# Tuning a minibinder against an SbsA Ig-like domain

The target is a bacterial SbsA Ig-like domain-containing protein, possibly just one domain of it. The binding site covers several strands, their neighbouring loops and a helical stretch near the C-terminus, and mixes nonpolar, polar and charged side chains.

Target sequence: MPQREVGRAVRASSCAADDPVRVLYLDPMDGATGVFRDALVVASLSHALDAASVTAEAFAVEDEEGTVPGRTVLSPDGRCVVWRAERLLAPGTAHRVTVAGLRDVRGRTVAPHRSRFVPCDLTYRDVFD

Starting binder, a helical minibinder of 79 residues: RKRRLFRDYAKNEEKMQEFFELAEEFIEELEESKEKGLNEEEILELIAKFYQFFWFLMQRFGFDVEDFKKFKKLIRKFL

A model of the two together, with the target as the first chain:
Amino acid sequence: MPQREVGRAVRASSCAADDPVRVLYLDPMDGATGVFRDALVVASLSHALDAASVTAEAFAVEDEEGTVPGRTVLSPDGRCVVWRAERLLAPGTAHRVTVAGLRDVRGRTVAPHRSRFVPCDLTYRDVFD
Amino acid sequence: RKRRLFRDYAKNEEKMQEFFELAEEFIEELEESKEKGLNEEEILELIAKFYQFFWFLMQRFGFDVEDFKKFKKLIRKFL
């Protein structure tokens, strides 16, 4: 006989479905150096995101001068966010990635995630003819 | 150590061929998108589609960081 308590037990036995929405990985990884100035910032999510939640406030990159202007796009399956800066990233200075306020298709908020990286002086074009 | 990896690689030979075919499809889609004059957002959506896919294949097939860097360098040609 299914009940509300059965629903809780089902959540326990299928933890991935009921786990908080979280970032599975970020590229660049936390602590990365030697990042190209034209690198993308890419996050993989544990759950499909609500596209309306993918905003500049929810996925932000900051440097010493504040928020780096950029654009975000969401993959068709809703599980990958790509951020591209509108200018080359400043070399030799810390950049901070903050993911907070993204929501999955069930309305659950992504567990906050922070990461840091430092770009080098090169772009992919400098290395790739 | 490396010998175990070689055995695993051999077991996945059909998967490696599938990977190369999908990589070729991805490159063709990017080239078509640039030729059609798709805007940056449309190209980034296509990149996001394949970026997650290649990350997943890397996990499944055991590609190393250097193989993924080559992929990242390649996609930058279209941006």

All structures and binding effects here are computed estimates that only experiments could confirm. Each candidate is built on, and compared with, the best design so far.

## 1. K49Q

Would ordering K49Q give us a better binder than we have now?

Result: Yes, a better binder is predicted, and we keep the change.

On binder helix 3, K49 rests against the target's P76. Glutamine also reaches target S75 and D77, hydrogen bonding to both the backbone and side chain of D77. Its neutral amide seems to suit this loop better than a long, charged lysine. Binder E40 also gains a salt bridge to target R71.

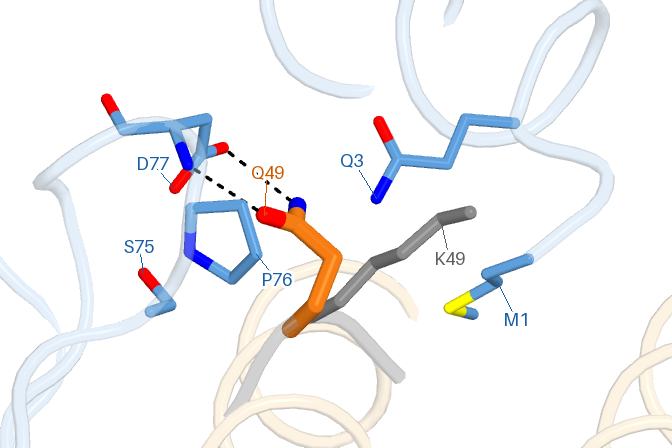
K49Q beside target S75, P76 and D77, with the old side chain gray, the new one orange and target residues blue. Only one of the repeated predictions is pictured each time, with dashes for its possible hydrogen bonds; the text goes by what most predictions agree on, which may be fewer bonds.

## 2. Y51A

Does Y51A strengthen how the binder holds onto the target?

Result: No, predicted binding gets far weaker, so Y51 stays.

This helix 3 tyrosine lies against target D27 and V42 and makes a backbone hydrogen bond with target Y25. With alanine, no reliable bound arrangement emerges, which suggests that the large ring anchors the binder on the strands.

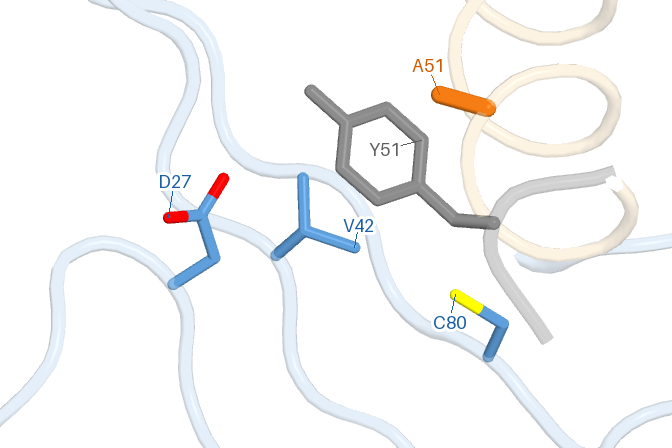
Y51A laid onto the earlier design's pose, near target D27, V42 and C80.

## 3. W55F

Is W55F likely to make the binder stickier toward the target?

Result: Yes, it is predicted to be stickier, and we carry it forward.

Tryptophan, on helix 3, contacts only the target's Y25. Phenylalanine keeps that contact and adds target V42, S44 and C80, while the binder resettles and its Y51 meets target C80 and V82. The smaller ring probably lets the helix sit more snugly.

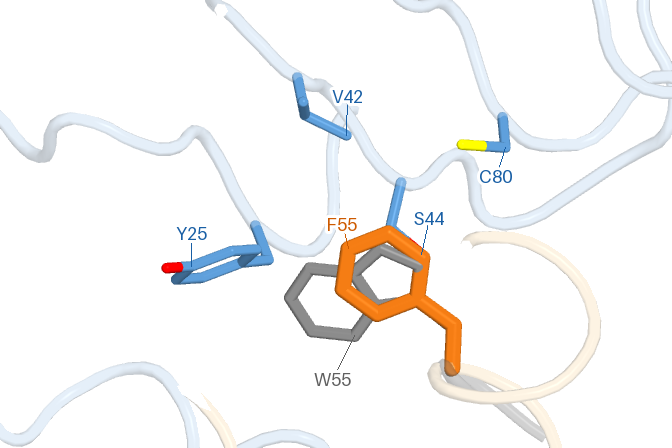
W55F among target Y25, V42, S44 and C80.

## 4. F55Q+K72R+K73Y

Say we engineer F55Q+K72R+K73Y into the binder. Gain, loss, or no real change in binding?

Result: A large predicted loss, so we keep none of them.

Q55 trades the ring's broad contact for a hydrogen bond to target S44, and the binder moves. On helix 4, R72 retains the salt bridge to target D27 but loses target Y124, while Y73 still touches target F128. Losing the ring may contribute, but the changes cannot be separated.

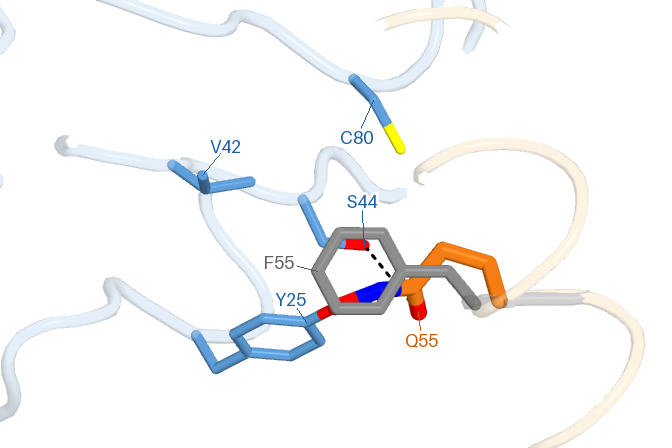
F55Q near target Y25, V42, S44 and C80.

## 5. L44E+M58I

Would ordering L44E+M58I give us a better binder?

Result: No, the prediction is much worse, and we set both aside.

Both sit on helix 3. L44 nestles against target R71, V73 and R84. Glutamate forms salt bridges with the arginines but gives up V73, and the binder shifts. The charge pairs may not repay the lost nonpolar contact, though M58I could also matter, even with neither residue at 58 steadily touching the target.

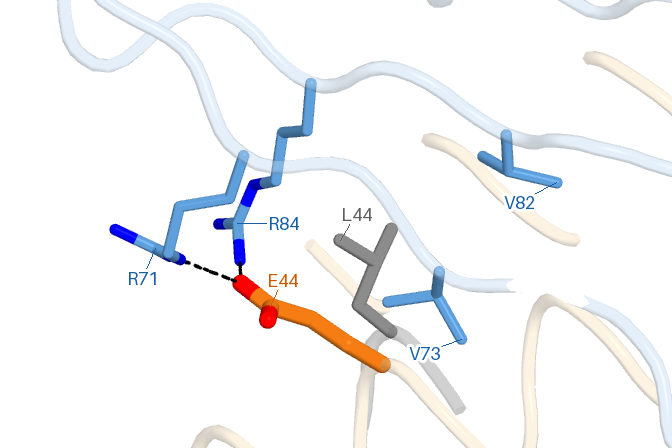
L44E near target R71, V73, V82 and R84.

## 6. F68W

Does F68W tighten the binder's hold?

Result: No, modelled binding gets weaker, so F68 stays.

From helix 4, phenylalanine touches target Y25 and D27, whereas tryptophan keeps only D27. The bulkier ring apparently fits this spot less well.

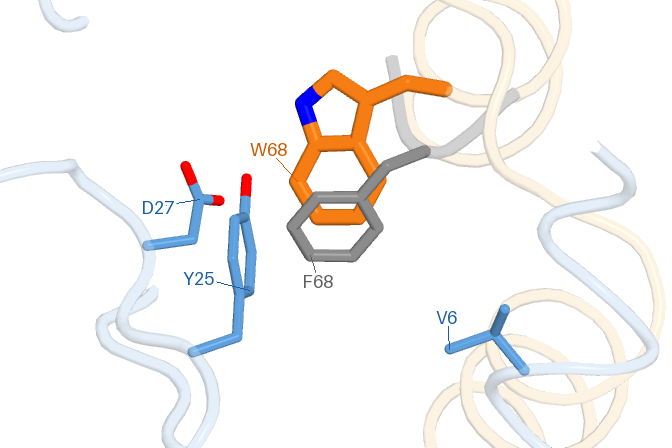
F68W near target V6, Y25 and D27.

## 7. Q59D

Is Q59D likely to make the binder stickier?

Result: No, predicted binding is essentially unchanged, and we keep Q59.

This helix 3 glutamine only grazes the target. As the binder repositions, aspartate forms a salt bridge with target R11 and hydrogen bonds along target R11, A12 and S13. These exposed bonds may barely repay the cost of displacing water.

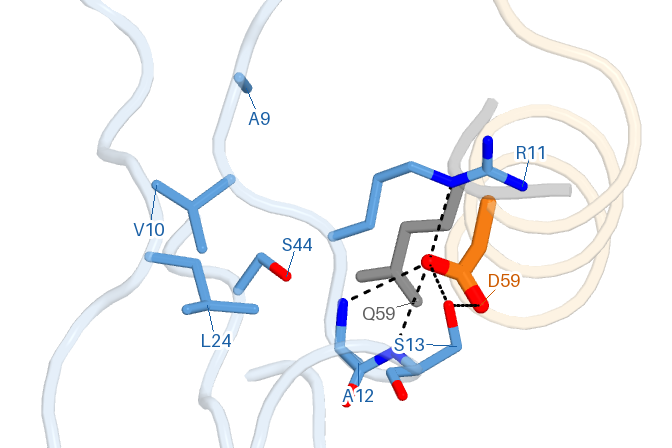
Q59D near target R11, A12, S13, L24 and S44.

## 8. R60K+K73I+R76H

Say we engineer in R60K+K73I+R76H. Gain, loss, or no real change?

Result: A predicted gain, and all three go forward.

Position 60, on helix 3, makes no lasting target contact either way. On helix 4, I73 touches target Y124 as well as the F128 that lysine reached, a sensible match of nonpolar side chain to aromatic rings. H76 gives up arginine's contacts with target F128 and its salt bridge to D129. It stays against target Y124 and hydrogen bonds to the backbone of target D38. The credit belongs to the set as a whole.

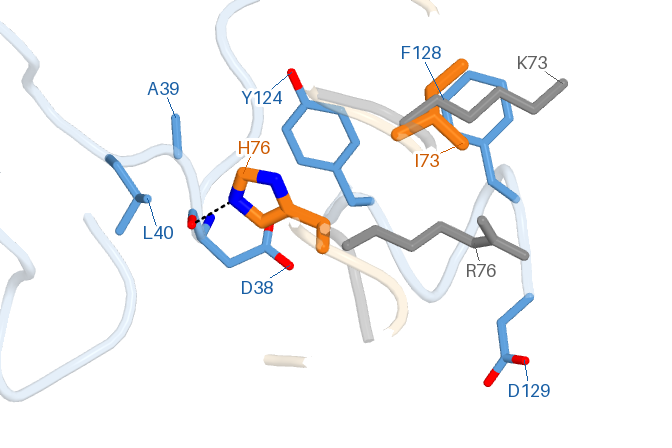
R76H and K73I near target D38, Y124, F128 and D129.

## 9. V65E

Would ordering V65E give us a better binder?

Result: No, an equivalent binder is predicted, so V65 stays.

Valine, on helix 4, just brushes target V6, and glutamate finds no steady partner. The position seems too peripheral for this swap to matter.

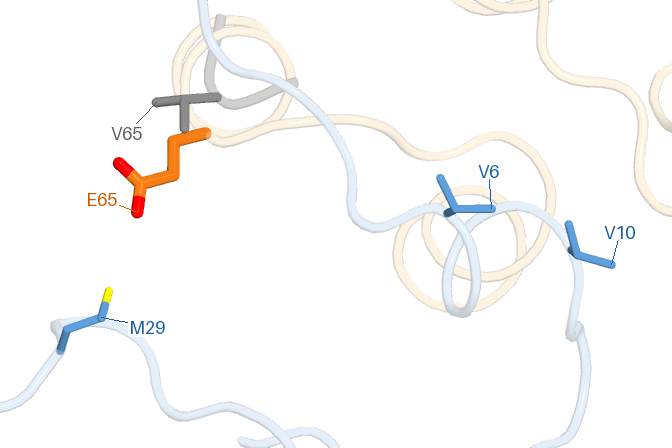
V65E near target V6, V10 and M29.

## 10. F55I

Does F55I strengthen the binder's hold?

Result: No, computed binding gets weaker, and we retain F55.

Isoleucine loses target Y25 and only skims target V42, S44 and C80. The binder shifts, and its Y51 loses target C80. Being nonpolar appears insufficient here, as the short, branched side chain covers less than the flat ring.

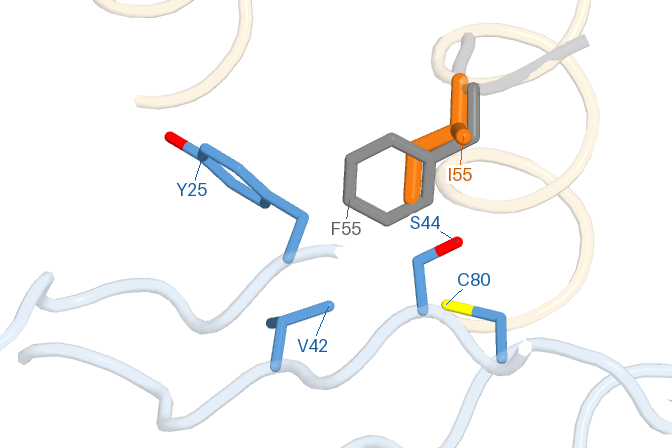
F55I near target Y25, V42, S44 and C80.

## 11. A48K

Is A48K likely to make the binder stickier?

Result: No, it is predicted to be far less sticky, so A48 stays.

This helix 3 alanine sits against target S75 and V82. Lysine gains a salt bridge to target D77 but loses V82, and the binder docks in a different way. The original arrangement probably has no room for so long a side chain.

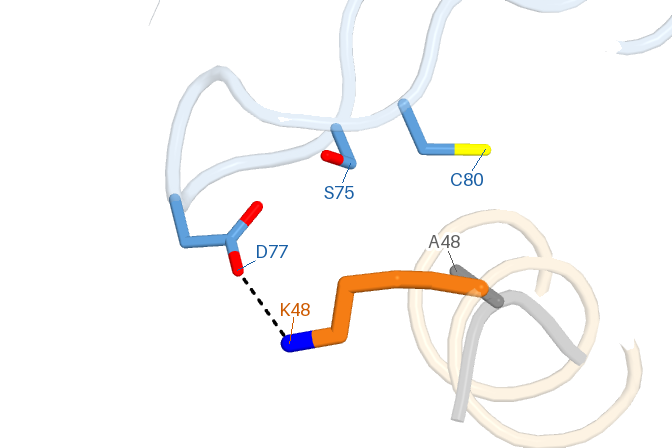
A48K near target S75, D77 and C80, with the old binder laid onto the new pose.

## 12. Q49R

Say we engineer in Q49R. Gain, loss, or no real change?

Result: A predicted loss, so Q49 stays.

In this comparison both residues touch only target P76, so the local contacts do not explain the loss. The binder does move, separating its L44 from target R71 and its F68 from target Y25. Arginine, like lysine, fares worse than glutamine despite the nearby target D77.

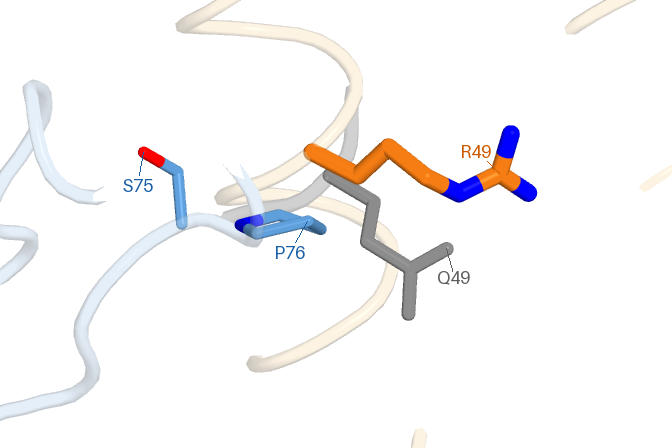
Q49R beside target S75 and P76.

## 13. H76V

Would ordering H76V give us a better binder?

Result: No, a worse binder is predicted, and we keep H76.

Valine still touches target D38 and Y124, but its side chain cannot hydrogen bond to the D38 backbone as histidine does. That missing bond is a plausible cause, though binder F68 also loses target Y25.

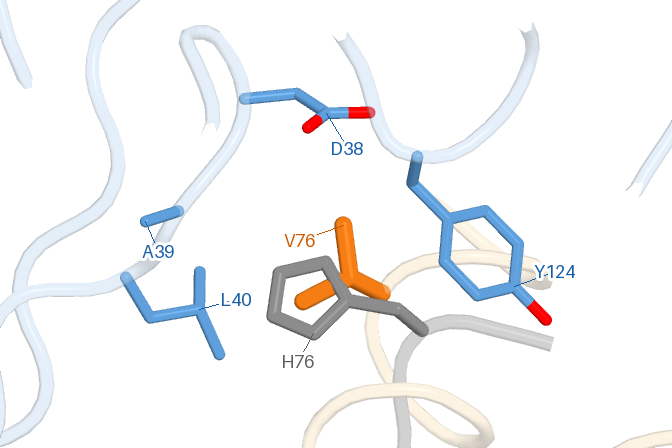
H76V near target D38, A39, L40 and Y124.

## 14. Y9S+F55N+G62Y

Does Y9S+F55N+G62Y strengthen the binder's hold?

Result: No, predicted binding stays roughly where it is, and we adopt none of them.

Positions 9, on helix 1, and 62, in a loop, have no steady target contact before or after. N55 loses target V42, S44 and C80 but hydrogen bonds to target Y25, which binder M58 also reaches as the binder shifts. These contacts or the accompanying changes may compensate, so a ring at 55 is not indispensable in every setting.

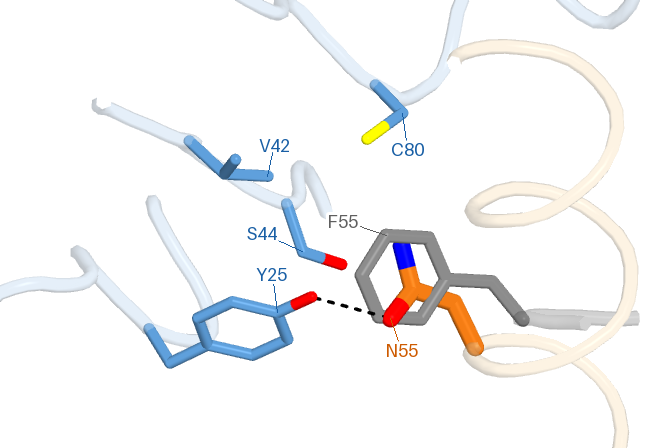
F55N near target Y25, V42, S44 and C80.

## 15. E21K+F56L

Is E21K+F56L likely to make the binder stickier?

Result: Yes, it is predicted to be stickier, and both go forward.

Neither position 21, on helix 2, nor 56, on helix 3, steadily touches the target before or after. The binder adjusts, and its Q49 regains target S75 and the hydrogen bonds to D77, while its L44 leaves target R71 and R84. The benefit is presumably indirect and cannot be assigned to either change.

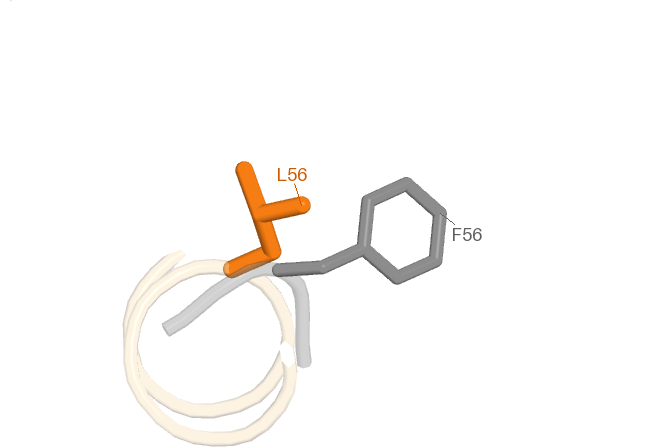
F56L, with no target residue close enough to be drawn.

## 16. F50Y+Q59D

Say we engineer in F50Y+Q59D. Gain, loss, or no real change?

Result: A predicted loss, so we keep neither.

Position 50, on helix 3, has no stable target contact with either ring. D59 turns a glancing contact with target Y25 into a hydrogen bond, but binder L44, Y51 and K72 lose close contact with target V82, L40 and D27, respectively. Those losses may outweigh new contacts, including a salt bridge from binder E41 to target R71.

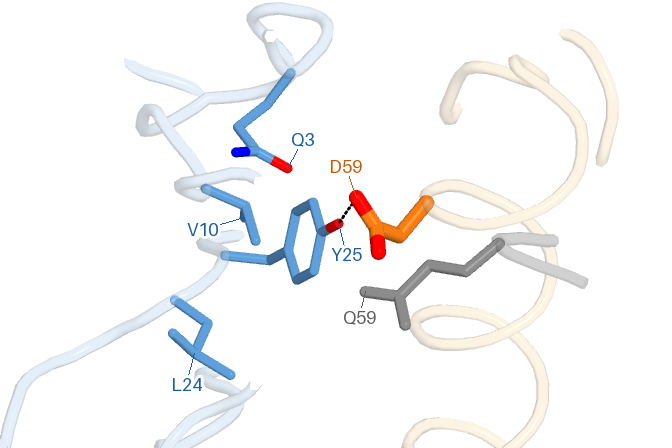
Q59D near target Q3, V10, L24 and Y25.

## 17. Q59D

Would ordering Q59D alone, on the best design so far, give us a better binder?

Result: No, a worse binder is predicted, and Q59 stays.

Aspartate only grazes target V10 and A12. Binder E40 loses its salt bridge to target R71, and binder Q49 loses target S75 and its hydrogen bond to the D77 backbone. The same change is neutral in candidate 7, so its effect seems to depend on the surrounding design. It can also set this design back without F50Y.

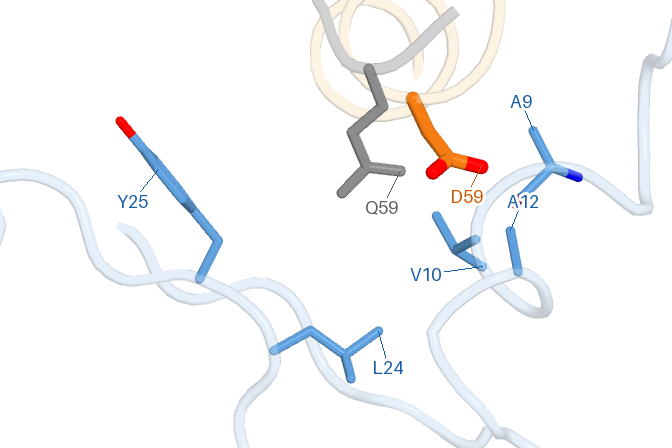
Q59D near target A9, V10, A12, L24 and Y25.

## What this target wants

The best design overall is candidate 15, carrying E21K+K49Q+W55F+F56L+R60K+K73I+R76H. It is predicted to bind far better than the starting design, with a confidently modelled interface.

Final sequence: RKRRLFRDYAKNEEKMQEFFKLAEEFIEELEESKEKGLNEEEILELIAQFYQFFFLLMQKFGFDVEDFKKFKILIHKFL

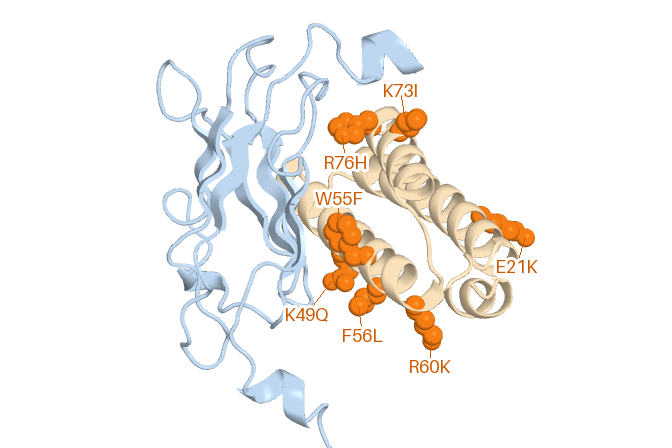
The whole final complex, with the target pale blue, the binder pale orange and side chains that differ from the start as orange spheres.

The predictions favor a closely fitted, largely nonpolar face on binder helix 3: leucine at 44 against target V73 and V82, a small alanine at 48 against S75 and V82, and a large tyrosine at 51 against L40 and V42. At 55, over target Y25, V42 and S44, phenylalanine beats tryptophan and isoleucine, although asparagine is tolerated alongside other changes. Around this face, a neutral glutamine at 49 hydrogen bonds to target D77, and binder E40 pairs with target R71 and R84.

On helix 4, the favored design has phenylalanine at 68 and lysine at 72 against target D27, a nonpolar isoleucine at 73 against target Y124 and F128, and histidine at 76 beside target A39 and Y124. The isoleucine is supported only as part of a group of changes.

The predictions argue against lysine at 48, shrinking 51 to alanine, long positive side chains at 49, tryptophan at 68, valine at 76 and aspartate at 59. They also counsel caution about trading a snug fit for a salt bridge: the candidates that add one at 44 or 48 both fare far worse.